Interviewer: How does a small protein grip a surface where oily side chains sit among charged and polar groups that need partners once water is displaced? The target is an antitoxin Xre/MbcA/ParS-like toxin-binding domain-containing protein from Gammaproteobacteria.

Its sequence is: MDAGSPISRRDFASRILESWGLETRPREGLLDKDENVLAVLSIYDSLHAIYEGDKDRASQWPGRPNRAFDGLRPLDAMLSGDIERVAKYLPYHVYNA

The starting 70-residue minibinder is: SLKDVFSSPDAYVEHRKAFRKEVRELLKQGKIEEAKKFVDDLAKFYKKNGYPFRTAYVLRRMIRRAEAAQ

Structure prediction before any mutation:
Amino acid sequence: MDAGSPISRRDFASRILESWGLETRPREGLLDKDENVLAVLSIYDSLHAIYEGDKDRASQWPGRPNRAFDGLRPLDAMLSGDIERVAKYLPYHVYNA
Amino acid sequence: SLKDVFSSPDAYVEHRKAFRKEVRELLKQGKIEEAKKFVDDLAKFYKKNGYPFRTAYVLRRMIRRAEAAQ
């Protein structure tokens, strides 16, 4: 239980996905699984650690085609069921690149 | 205070910036063990509130690099 929190983790994750340009139906579909809620929070956390002070780069990364995802957007990998792959990629490949 | 860190994505980001700044400052002063404790306490706080804290990997790597340079 999130005593003292103004919004739920699901609502928090939904706002994050919206900021990445995801429409309502894909957002709802992704967040139906609790583990995906936590993965979205983890990705957001990682992006803003990497791109400290550059909210625009952090917000744009999921929507940009990426060679690590075979030229697809990281958002596409999330929607196809590979969101944990995206969450694991950031601390290893982006921090160290 | 950390009480509003989970109230919005913007508040979440602002606290992240503060965390990195504090770790950098402690490391500049050679306070390796204080930096470790700071990150450990943050990780406990996030776990207690049910939020992930993958930023801990980044912060701990900063500390390890500073430690190796001693």

Designer: Every structure and outcome here is computed, with none confirmed by experiment. Each mutation alters the binder, and each variant is built on and compared with the best design so far.

Interviewer: Tell me whether Arg54Asn affects binding.

Designer: It seems to: predicted binding improves. In helix 3, arginine rests against target Ser42 and pairs with target Glu84. Asparagine gives up that salt bridge but hydrogen-bonds to target Ser42 and Ser46, while its backbone still bonds to target Asp45. A short amide probably suits these serines better. The mutation is carried forward.

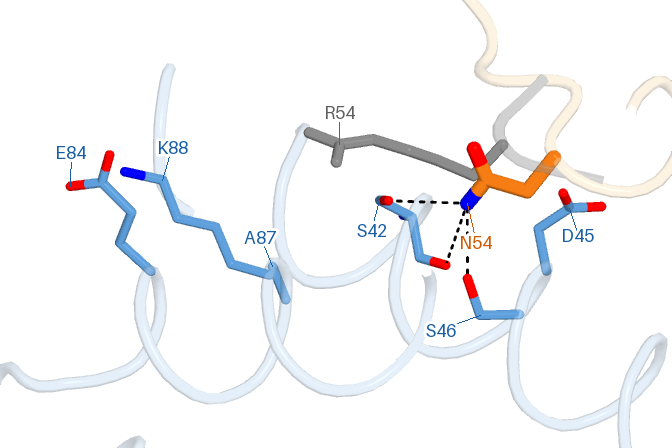
Arg54Asn, with the old side chain gray, the new one orange, and target residues including Ser42, Asp45, Ser46 and Glu84 blue. Each close-up shows one of several predicted models, with close polar atoms joined by dashes; the description keeps to bonds found in a majority of the models.

Interviewer: Is Arg61Leu good or bad news?

Designer: Neutral news for predicted binding. Leucine loses this helix 3 arginine's hydrogen bonds to the backbone of target Val94 and Ala97. New contacts may compensate: binder Thr55 bonds to target Asp45, and binder Val58 meets target Ala49. Arginine stays.

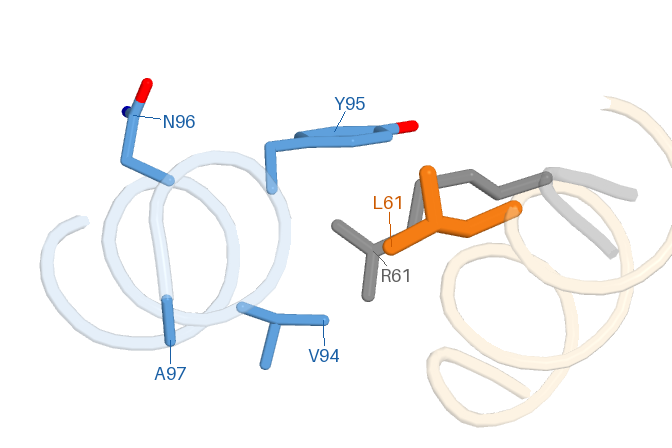
Arg61Leu with target Val94 through Ala97.

Interviewer: Is binding preserved, improved or reduced following Val13Ile?

Designer: Preserved, in the prediction. Either side chain reaches from helix 1 to target Tyr44 and His48, so the extra carbon apparently adds little. Valine stays.

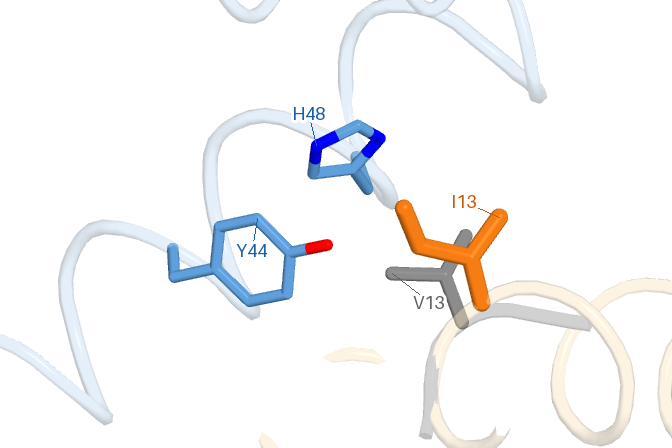
Val13Ile with target Tyr44 and His48.

Interviewer: Does Tyr46Phe affect binding?

Designer: It seems to: predicted binding improves greatly. Neither ring, in helix 2, keeps contact with the target. Binder Thr55 gains a hydrogen bond to target Asp45 while binder Arg16 lets go of it, but similar shifts accompany Arg61Leu without benefit. Removing the hydroxyl might help the binder's own packing; the contacts don't explain the gain. This becomes the best design so far.

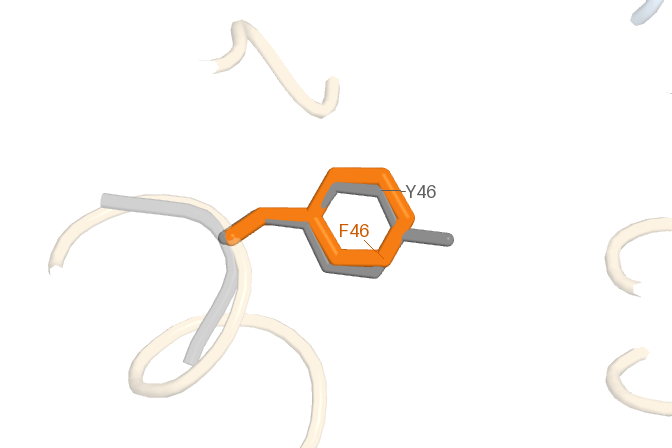
Tyr46Phe, with no target residue near enough to draw.

Interviewer: What's the news on Tyr57Asp?

Designer: Neutral, for modelled binding. This helix 3 tyrosine lies against target Val94 and Tyr95 and bonds to the latter's backbone. Aspartate loses the valine but still touches and hydrogen-bonds to target Tyr95, which may suffice. Tyrosine stays.

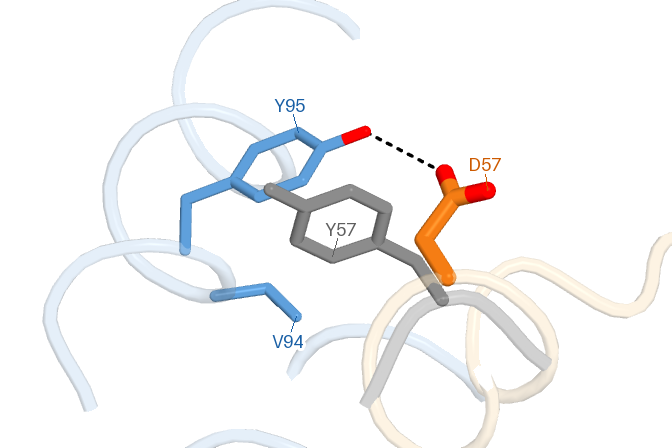
Tyr57Asp with target Val94 and Tyr95.

Interviewer: Does Tyr51Leu preserve, improve or reduce binding?

Designer: It sharply reduces predicted binding. In the loop before helix 3, tyrosine nestles against target Arg9, Phe12 and Leu41; leucine reaches only the arginine. Hydrogen bonds from binder Phe6, Gly50 and Tyr57 also disappear, suggesting that the ring helps seat the wider interface. Tyrosine stays.

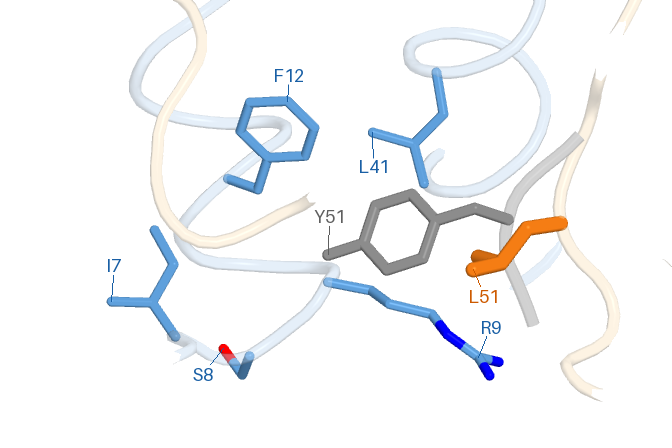
Tyr51Leu with target Arg9, Phe12 and Leu41.

Interviewer: Tell me whether Tyr51Trp makes a difference.

Designer: It seems to: predicted binding weakens greatly, so it is dropped. Tryptophan keeps tyrosine's partners, yet binder Pro9 loses target Ile16, and binder Arg61 loses its bond to target Ala97. The larger ring may nudge the binder out of position, though these changes hardly explain so large a drop.

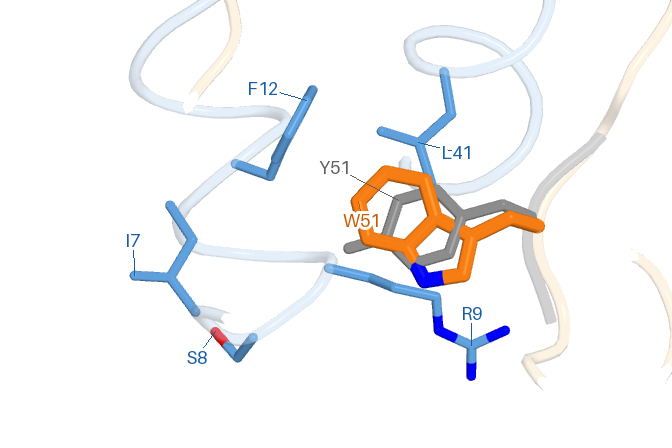
Tyr51Trp with target Arg9, Phe12 and Leu41.

Interviewer: Is Arg20Met good or bad news?

Designer: Neither, by the prediction. Methionine keeps this helix 1 position against target Glu52 but cannot form arginine's salt bridge. Binder Arg24 takes over that pairing, plausibly covering the loss. Arginine stays.

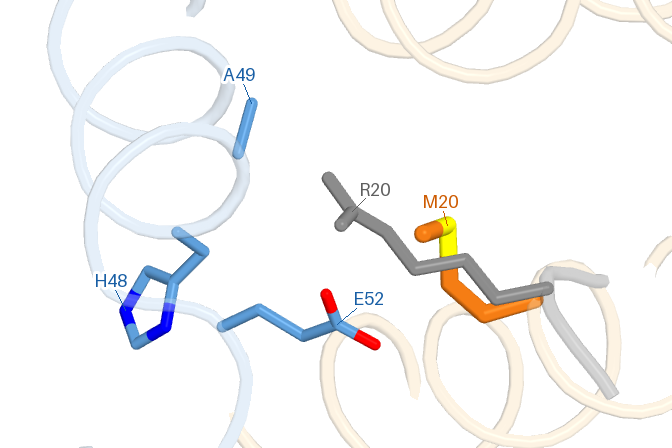
Arg20Met with target His48, Ala49 and Glu52.

Interviewer: Is binding preserved, improved or reduced after Asp4Thr?

Designer: Preserved, as modelled. Aspartate in the opening loop leans on target Gly4, which threonine only grazes. Binder Pro9 also loses target Ile16, and binder Tyr57 its bond to target Tyr95, apparently at little cost. Aspartate stays.

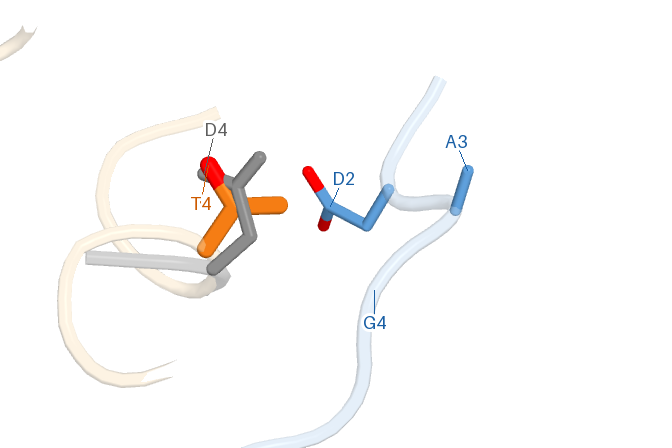
Asp4Thr with target Asp2, Ala3 and Gly4.

Interviewer: Does Tyr51Asp affect binding?

Designer: It seems to: predicted binding falls steeply. No reliable arrangement of the complex emerges, so the new contacts are unknown. A short, charged side chain is presumably a poor substitute for a ring beside the target's hydrophobic Phe12 and Leu41, even with target Arg9 nearby. Tyrosine stays.

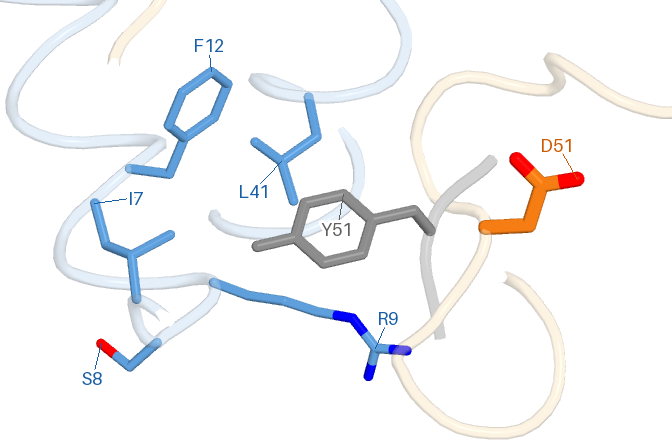
Tyr51Asp with target Arg9, Phe12 and Leu41.

Interviewer: What news does Lys3Arg bring?

Designer: Neutral news: computed binding holds. Both positive side chains merely brush target Gly4 and Pro6 from the opening loop, so there seems little to gain. Lysine stays.

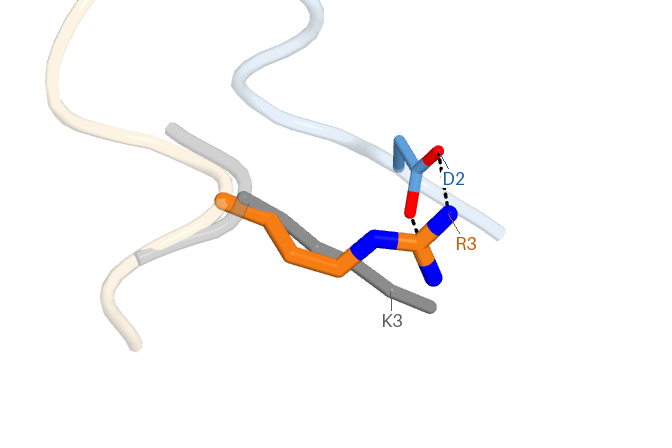
Lys3Arg with target Asp2.

Interviewer: Does Arg65Asp preserve, improve or reduce binding?

Designer: It preserves predicted binding. This helix 3 arginine only skims target Ala97, and aspartate makes no lasting contact. The position is probably too peripheral for charge reversal to matter. Arginine stays.

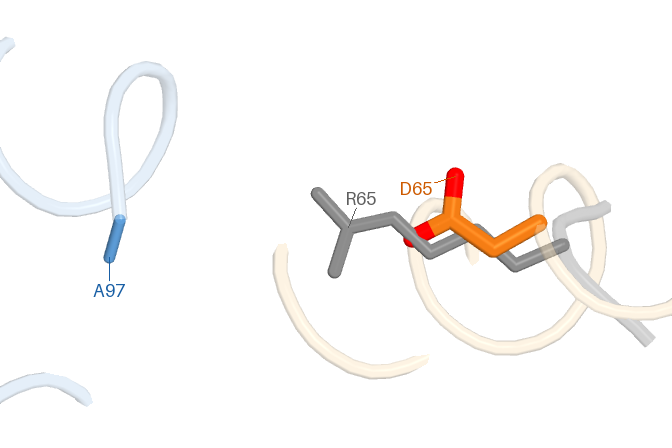
Arg65Asp with target Ala97.

Interviewer: Tell me whether Lys3Glu affects binding.

Designer: It doesn't appear to in the prediction. Glutamate grazes target Gly4 but no longer target Pro6. Binder Phe6, Pro9 and Tyr12 lose contacts with target Ile7, Ile16 and Asp45 respectively, while binder Arg16 gains a bond to that aspartate's backbone, perhaps offsetting them. Lysine stays.

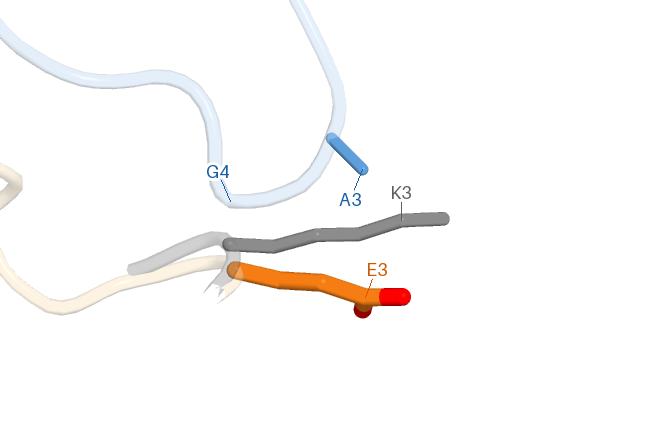
Lys3Glu with target Ala3 and Gly4.

Interviewer: Is Thr55Ala good or bad news?

Designer: Good news: predicted binding rises. Near the start of helix 3, threonine bonds to target Asp45 through both hydroxyl and backbone; alanine keeps only the backbone bond. However, binder Phe53 adds its own backbone bond to that aspartate, binder Asn54 settles against it, and binder Arg16 bonds to its backbone. Binder Tyr12 loses touch with it, and binder Arg16 loses a bond to target His48. The smaller side chain may let the carboxylate sit closer to the binder's backbone. This becomes the best design so far.

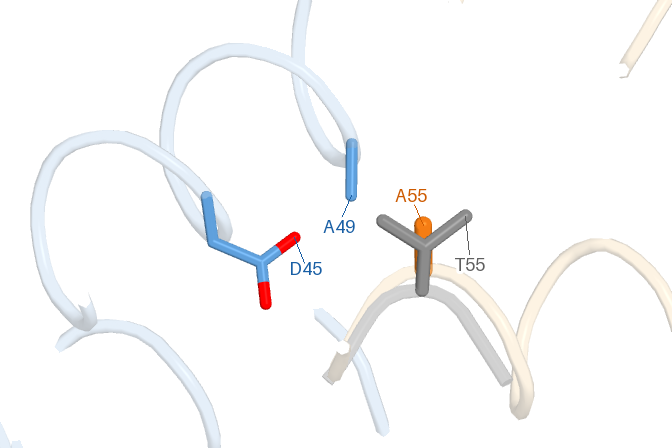
Thr55Ala with target Asp45 and Ala49.

Interviewer: Is binding preserved, improved or reduced following Tyr51Phe?

Designer: Reduced, the prediction says. Phenylalanine still meets target Arg9, Phe12 and Leu41, but binder Phe53 and Asn54 lose their newly gained contacts with target Asp45. Binder Tyr12 returns to that aspartate, and binder Arg16 meets target Ala49. The hydroxyl may help position the loop, although no hydrogen-bond partner on the target is evident. Tyrosine stays.

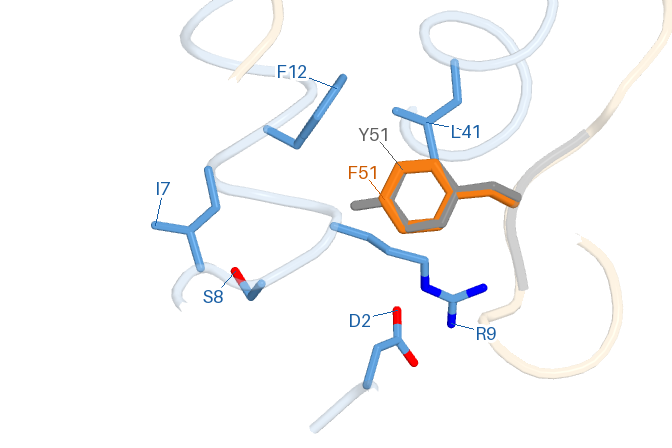
Tyr51Phe with target Asp2, Arg9, Phe12 and Leu41.

Interviewer: Does Phe6Tyr affect binding?

Designer: It seems to: modelled binding weakens greatly. In the opening loop, phenylalanine bonds backbone to backbone with target Ile7; tyrosine instead rests against target Pro6. Binder Ser7 gains a backbone bond to target Arg15, but binder Phe53 loses its bond to target Asp45. Accommodating the hydroxyl probably shifts the loop. Phenylalanine stays.

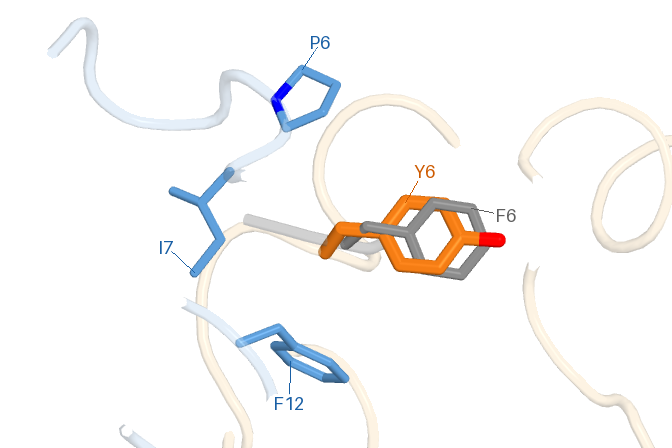
Phe6Tyr with target Pro6, Ile7 and Phe12.

Interviewer: Which design comes out best overall?

Designer: Tyr46Phe+Arg54Asn+Thr55Ala, which has a confidently modelled interface and is predicted to bind far better than the start.

Its sequence is: SLKDVFSSPDAYVEHRKAFRKEVRELLKQGKIEEAKKFVDDLAKFFKKNGYPFNAAYVLRRMIRRAEAAQ

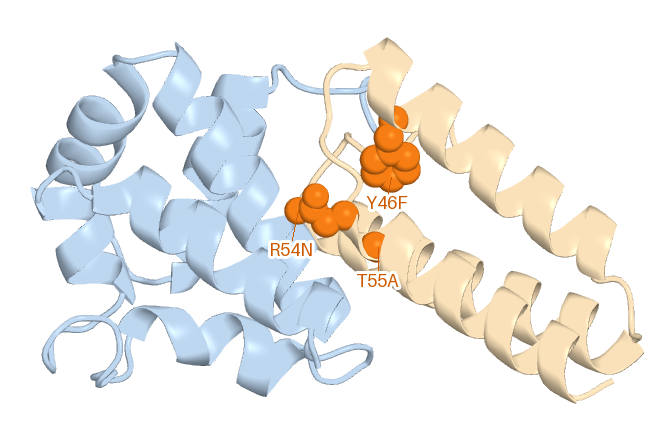
The whole final complex, with the target pale blue, the binder pale orange, and the side chains from Tyr46Phe+Arg54Asn+Thr55Ala as orange spheres.

Interviewer: So what does this target want from a binder?

Designer: The predictions favor tyrosine at binder position 51, against target Arg9, Phe12 and Leu41. Just beyond it, they favor a short amide at 54 for target Ser42 and Ser46, and a small alanine at 55, with the backbone of binder residues 53 to 55 bonding to target Asp45. Exposed backbone amides at the start of a helix are natural partners for a carboxylate. Phenylalanine is favored over tyrosine at binder positions 6 and 46, although the latter has no steady target contact.

Helix 1 supplies another part of the modelled interface. Binder Pro9, Tyr12 and Val13 lay hydrophobic surface around target Phe12, Tyr44 and His48, while binder Asp10, Arg16 and Arg20 pair with target Lys55, Asp45 and Glu52 respectively. Of these, only positions 13 and 20 are varied, and their mutations change little, as do those at binder positions 3, 4, 57, 61 and 65. The predictions argue against removing the hydroxyl at binder position 51, and strongly against leucine, tryptophan or aspartate there, or an added hydroxyl at 6 or 46.